Biochemist: The target is a DUF6894 domain-containing protein from Bosea, possibly just one domain of it: MPRFFITSDDGNGAVSHDGPVEFPDRNTATRDAQSSLADVAREKLPGVRRFKSSVKVDDEAGDEVYRASLEFKGQTGAEIRMAADESSDEADRAADDVAASLRSKPS

The starting design is an 88-residue minibinder: SREVIQDVPKKDIKPDRPVVVTITAPDGRRYRVEILRLDSDDKAEVTVAGKTFTVNINESFPMYQVIEGVLFAFRRAGDVLRIRVTVN

Predicted complex (target, then binder):
């Protein structure tokens, strides 16, 4: 049965598992790695606003057969409103600058 | 592939004596799994079929062990240590 090396990283550094893991084929190893990323996401949510997790699968020859990453970014309504207010303020400032520039130019 | 899931409550994994569960693998083989909390909040010592290894009971990404051609995967799932046993 073919063997694979699995490395995971949740943003705190890569973690390699002890020794190789046997799977019937590379597709099975790949699906397991994908499922494992989903499990990490399930455990981190709903508790975080942001995370990134990744997995890497290598065969015994050292060839990389799979790599995946999963990133979550969420915003609260307050964060969305704050961003909208900052964007509106920037737009207002830019409009004021343009108006001031037009007033100072003789026509 | 065929698999069986055995969940062990983390509150039962203590340093004073091992938690013991018997898991019937998909092919009918029975495994006595002993789990002893280490001095760390994160780590437990697991013994299966005479093989002893350390797992992280708070890690969501599985830790794998192959024993007699059977794949054991250990990960945190909420309040439990989830043991997935796969026969390919």
């Amino acid at each position: 049965m073919p063997r694979f090396f699995i490395t995971s990283d949740d943003g705190n550094g890569a973690v390699s598992h002890d020794g190789p893991v046997e799977f019937p084929d590379r597709n099975t190893a790949t699906r397991d790695a994908q499922s494992s990323l989903a499990d990490v996401a399930r455990e981190k949510l709903p508790g975080v606003r942001r995370f990134k997790s990744s997995v890497k699968v290598d065969d015994e020859a050292g060839d990389e057969v799979y790599r995946a990453s999963l990133e979550f970014k969420g915003q609260t309504g307050a964060e969305i409103r704050m961003a909208a207010d900052e964007s509106s303020d920037e737009a207002d400032r830019a409009a004021d600058d343009v108006a001031a520039s037009l007033r100072s130019k003789p026509s | 592939s065929r698999e069986v899931i055995q969940d062990v409550p983390k509150k039962d994994i203590k340093p004073d004596r091992p938690v013991v569960v018997t898991i019937t693998a998909p092919d009918g083989r029975r495994y006595r799994v002993e789990i002893l909390r280490l001095d760390s909040d994160d780590k437990a010592e697991v013994t299966v079929a005479g093989k002893t290894f350390t797992v992280n009971i708070n890690e969501s990404f599985p830790m794998y062990q192959v024993i007699e051609g059977v794949l054991f995967a250990f990960r945190r799932a909420g309040d439990v240590l989830r043991i997935r046993v796969t026969v390919n």

How does it sit on the target?

Structural biologist: All structures and outcomes here are computed predictions, with no affinity measurements behind them. A binder loop lays Phe61 against the target's Ile6, Ser8, Ser36, Val40 and Val55, and Tyr64 on the following strand meets target Asp32 and Ser36. Binder arginines pair with the target's helical Asp32, Asp39 and Glu43, while the binder's C-terminus rests by target Met1 and Pro24.

Biochemist: What does the replacement S60N do to the binder?

Structural biologist: Predicted affinity decreases sharply. Ser60, in the loop, rests against target Val40 and Glu43, whereas the asparagine variant cannot be placed reliably on the target. The larger amide may not fit so close to the helix.

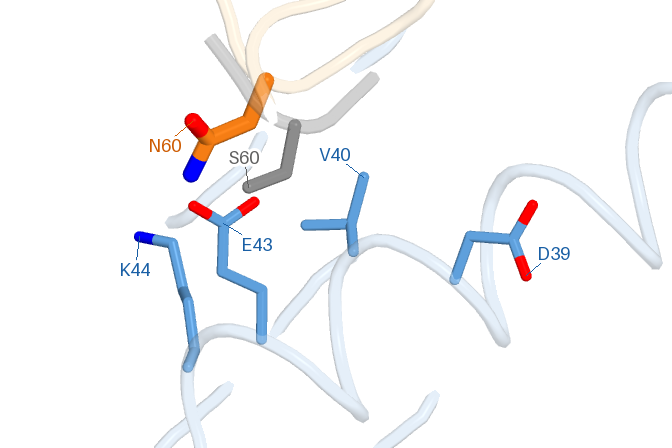
S60N near target Asp39, Val40, Glu43 and Lys44, with the old side chain gray, the new one orange and target residues blue. In every panel, a dashed line is a polar contact in that particular model; the text counts only contacts that most of the models share.

Biochemist: And F61T, next door?

Structural biologist: It ranks far lower than the start. The phenylalanine ring covers a largely nonpolar patch around target Ile6, Val40 and Val55. Threonine is probably too short and polar to do the same, and no dependable binding mode emerges.

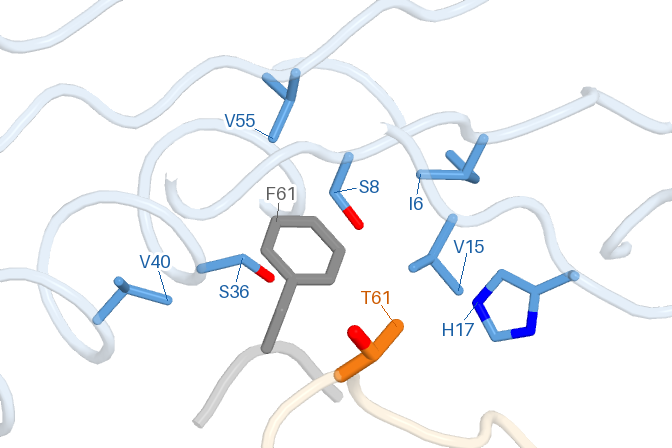
F61T among target residues including Ile6, Ser36, Val40 and Val55.

Biochemist: How does Y64F fare?

Structural biologist: It is predicted to impair binding severely. Tyr64 lies against target Ile6, Val21 and Asp32, and hydrogen-bonds to Asp32 and Ser36. Phenylalanine lacks only the hydroxyl, yet the binder's placement becomes uncertain, which suggests that those polar bonds matter.

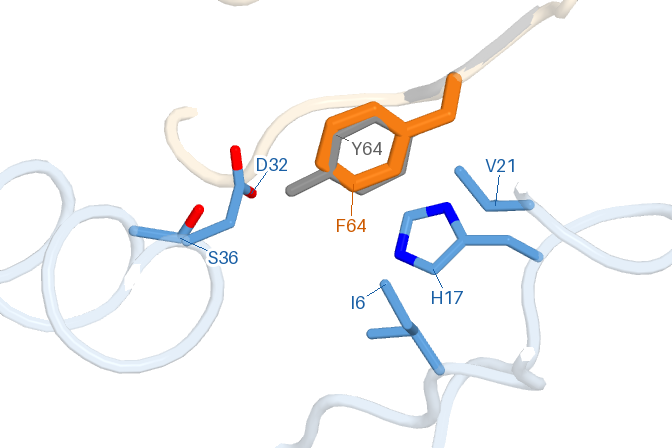
Y64F laid onto the earlier design's pose, with target Ile6, Val21, Asp32 and Ser36.

Biochemist: What about F61E?

Structural biologist: It is far inferior by the score, so the start remains the working design. The ring's packing around target Ile6, Val40 and Val55 gives way to an unreliable fit. Burying a carboxylate is costly, and together with the threonine result this points to a need for nonpolar bulk.

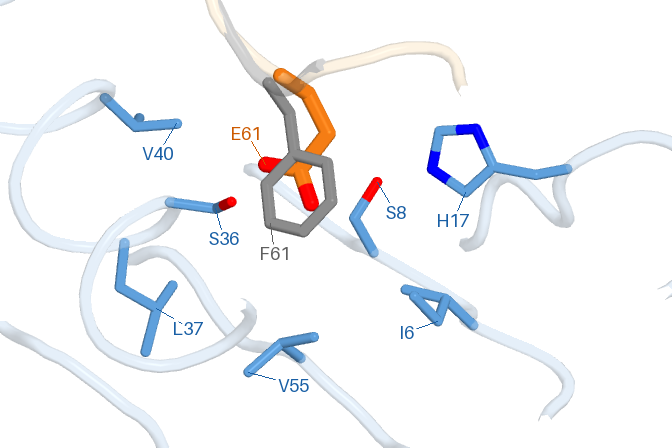
F61E laid onto the earlier design's pose, near target Ile6, Leu37, Val40 and Val55.

Biochemist: What happens with N88F, at the C-terminus?

Structural biologist: Predicted affinity increases, and Phe88 enters the working design. Asparagine touches target Met1 and Pro24; the ring keeps those neighbors and adds Phe23 and Thr28. The gain likely comes from covering more nonpolar surface.

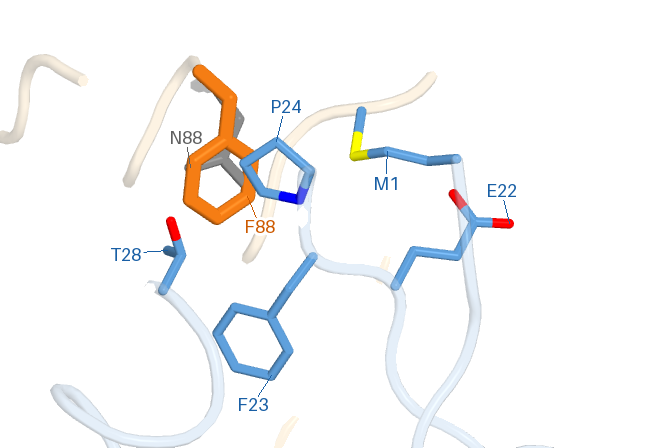
N88F beside target Met1, Phe23, Pro24 and Thr28.

Biochemist: And P62S on that background?

Structural biologist: The variant is predicted to bind much worse. Pro62 sits against target Ser36, and with serine the complex has no convincing arrangement. Proline restricts the backbone, so it may hold the loop in the shape that presents Phe61.

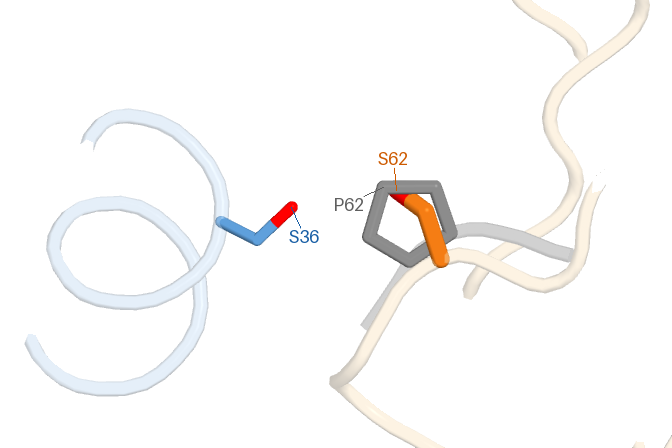
P62S next to target Ser36.

Biochemist: What does the T52S step give?

Structural biologist: The ranking is essentially unchanged, and Thr52 stays. Neither threonine nor serine makes lasting contact with the target from this strand position.

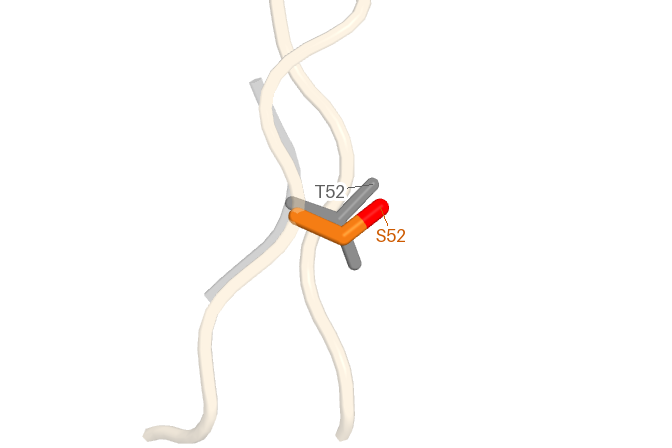
T52S, with no target residue close enough to draw.

Biochemist: And V70N?

Structural biologist: Predicted affinity holds about level, so Val70 is retained. Although its strand carries interface residues, neither valine nor asparagine here engages the target consistently, which probably explains the indifference.

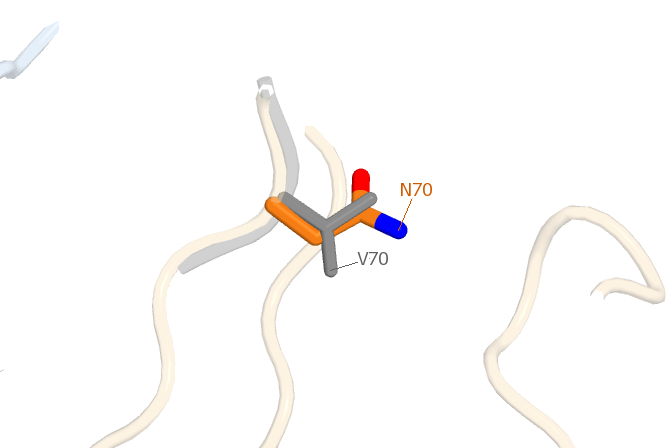
V70N, with no target residue within drawing range.

Biochemist: How does F88M compare with the working design?

Structural biologist: It ranks lower. Methionine still meets target Met1, Phe23 and Pro24 but loses Thr28. A flexible chain seems to cover this surface less well than a flat ring.

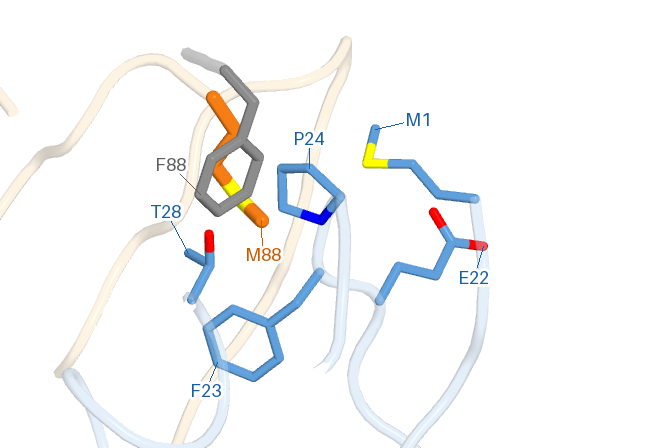
F88M with target Met1, Phe23, Pro24 and Thr28.

Biochemist: What about the charge reversal R84E?

Structural biologist: It is predicted to impair binding. Arg84, on the binder's last strand, forms a salt bridge with target Asp32, while glutamate finds no stable partner and may be repelled. The bridge from binder Arg75 to target Glu43 also disappears.

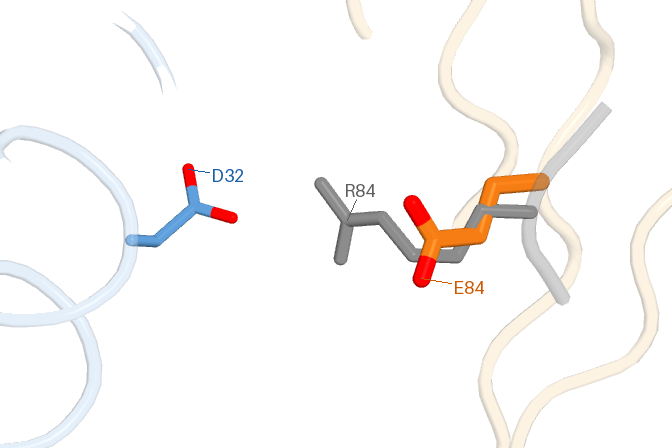
R84E near target Asp32.

Biochemist: What does M63H do?

Structural biologist: It is predicted to improve binding, and His63 joins Phe88 in the working design. Met63, on the strand after the loop, only grazes target His17, whereas histidine settles against it. The compact ring may simply fit there more snugly.

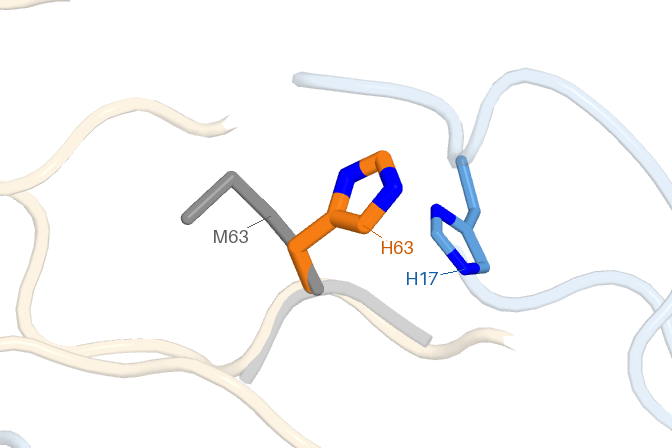
M63H beside target His17.

Biochemist: And L71R?

Structural biologist: That one is inferior by the score. From its strand, Leu71 leans on target Phe23. Arginine keeps that contact, adds target Val21 and hydrogen-bonds to the backbone of Glu22. Elsewhere, binder Tyr64 gains target Phe23, and binder Phe88 gains Met1 but loses Thr28. That loss might contribute, but the contacts don't clearly explain the decline.

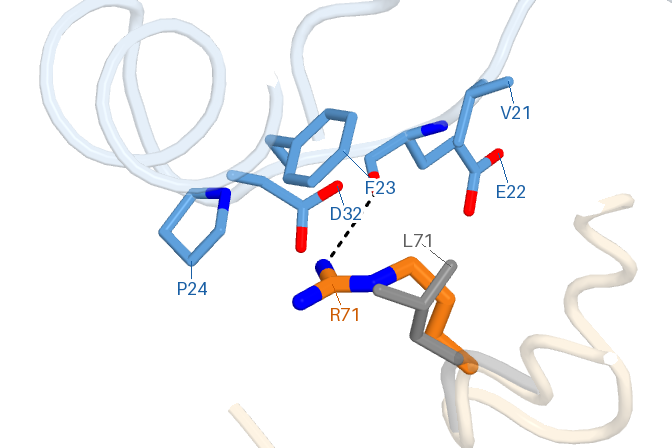
L71R with target Val21, Glu22, Phe23, Pro24 and Asp32.

Biochemist: What comes of R76Q?

Structural biologist: It ranks about the same, and Arg76 stays. This strand residue forms a salt bridge with target Glu43 in the starting model, but in the working design it merely brushes Glu43, as does glutamine. Its charge appears to add little.

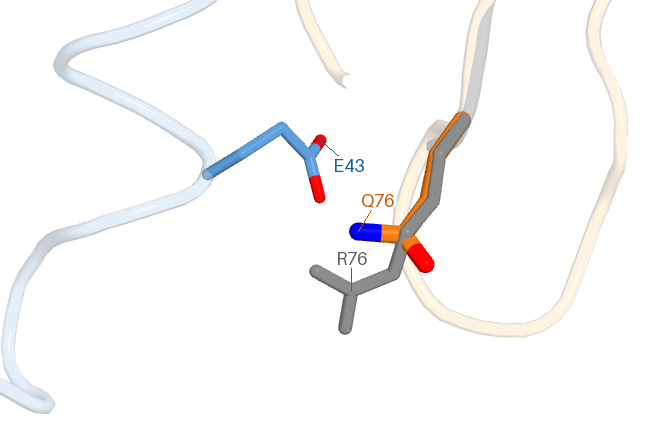
R76Q near target Glu43.

Biochemist: How about F88L?

Structural biologist: Predicted affinity decreases steeply. In the working design, Phe88 covers target Phe23, Pro24 and Thr28; leucine trades Thr28 for Met1. Hydrophobicity alone seems insufficient, though the contacts don't say why the drop is larger than with methionine.

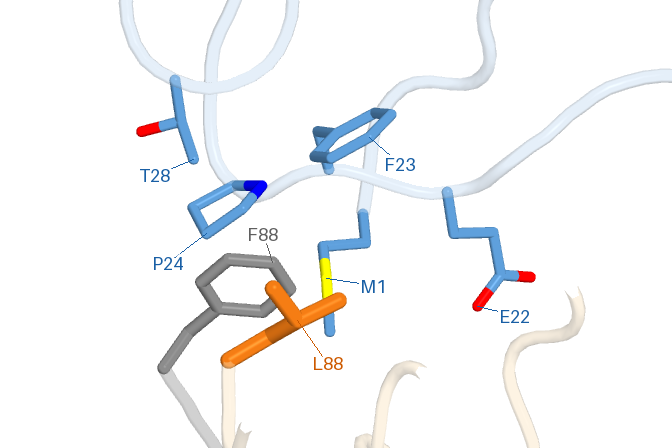
F88L alongside target Met1, Phe23, Pro24 and Thr28.

Biochemist: And F88D?

Structural biologist: It ranks far lower. Aspartate keeps only target Pro24, giving up Phe23 and Thr28. A short, charged side chain is presumably a poor match for this mostly nonpolar patch.

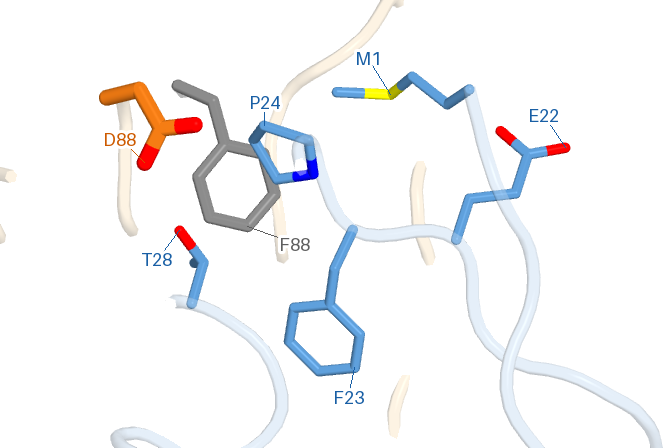
F88D near target Met1, Glu22, Phe23, Pro24 and Thr28.

Biochemist: What happens with Y64K?

Structural biologist: It is superior by the score, so the working design now carries Lys64 with His63 and Phe88. Tyrosine's contacts with target Ile6 and His17 go, including a backbone hydrogen bond to His17, and binder Leu71 leaves target Phe23. But lysine still lies along target Val21 and Asp32, keeps the hydrogen bond to Ser36 and forms a salt bridge with Asp32. Read with Y64F, this suggests that a polar tip reaching Asp32 and Ser36 matters more than the ring.

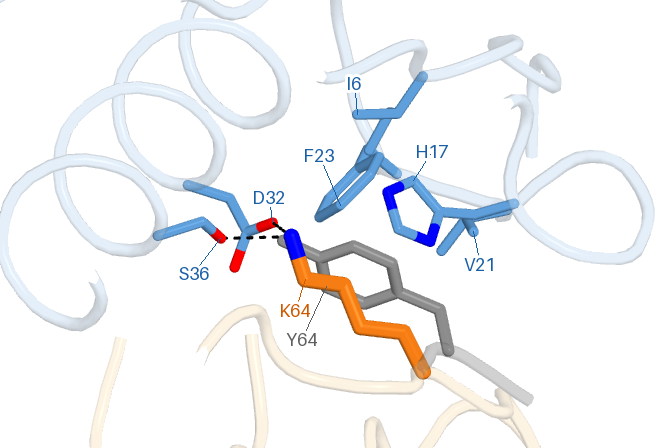
Y64K among target residues including Ile6, His17, Val21, Asp32 and Ser36.

Biochemist: What does P62R give?

Structural biologist: It is predicted to bind far worse. Proline rests on target Ser36, while the arginine variant has no trustworthy docking. Since small serine and large arginine fare alike, proline's rigid shape is plausibly what counts.

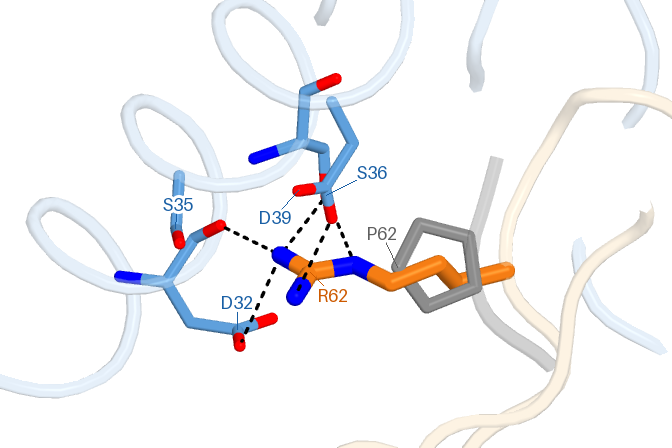
P62R with target Asp32, Ser35, Ser36 and Asp39.

Biochemist: And F88W?

Structural biologist: Predicted affinity barely moves, and Phe88 is kept. Both rings cover target Met1, Phe23, Pro24 and Thr28. Of the residues tried here, only the aromatic ones reach Thr28, and tryptophan's extra size brings no evident benefit.

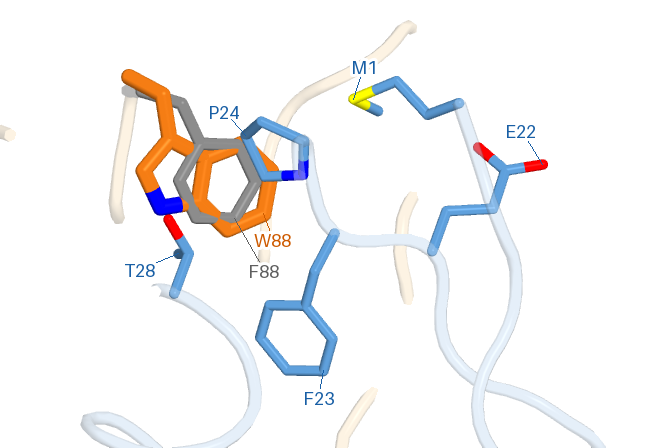
F88W beside target Met1, Phe23, Pro24 and Thr28.

Biochemist: Which design is best overall?

Structural biologist: M63H+Y64K+N88F, which ranks far higher than the start and has a confidently predicted interface. Its sequence is: SREVIQDVPKKDIKPDRPVVVTITAPDGRRYRVEILRLDSDDKAEVTVAGKTFTVNINESFPHKQVIEGVLFAFRRAGDVLRIRVTVF

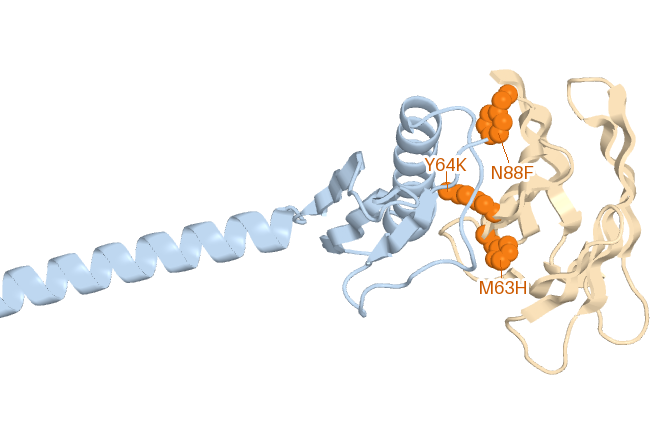
The whole final complex, with the target pale blue, the binder pale orange and the side chains changed by M63H+Y64K+N88F as orange spheres.

Biochemist: So what does this target want from a binder?

Structural biologist: The predictions favor aromatic anchors: Phe61 on the target's Ile6, Val40 and Val55, and phenylalanine or tryptophan at binder position 88 across target Phe23, Pro24 and Thr28. Around Phe61, they prefer small Ser60 and rigid Pro62. Histidine is favored over methionine at 63, although in the final model it touches target Asp18 rather than His17.

The target's acidic helical face appears to want positive partners: binder Lys64 and Arg84 for Asp32, with Lys64 also bonding to Ser36. Binder Arg75 pairs with target Asp39 and Glu43, though no replacement tests it.

The predictions argue against polar residues at binder position 61, losing the proline at 62, a purely nonpolar side chain at 64, an acid at 84 and nonaromatic residues at 88. Asparagine at 60 and arginine at 71 are also disfavored, while the replacements tried at 52, 70 and 76 make little difference.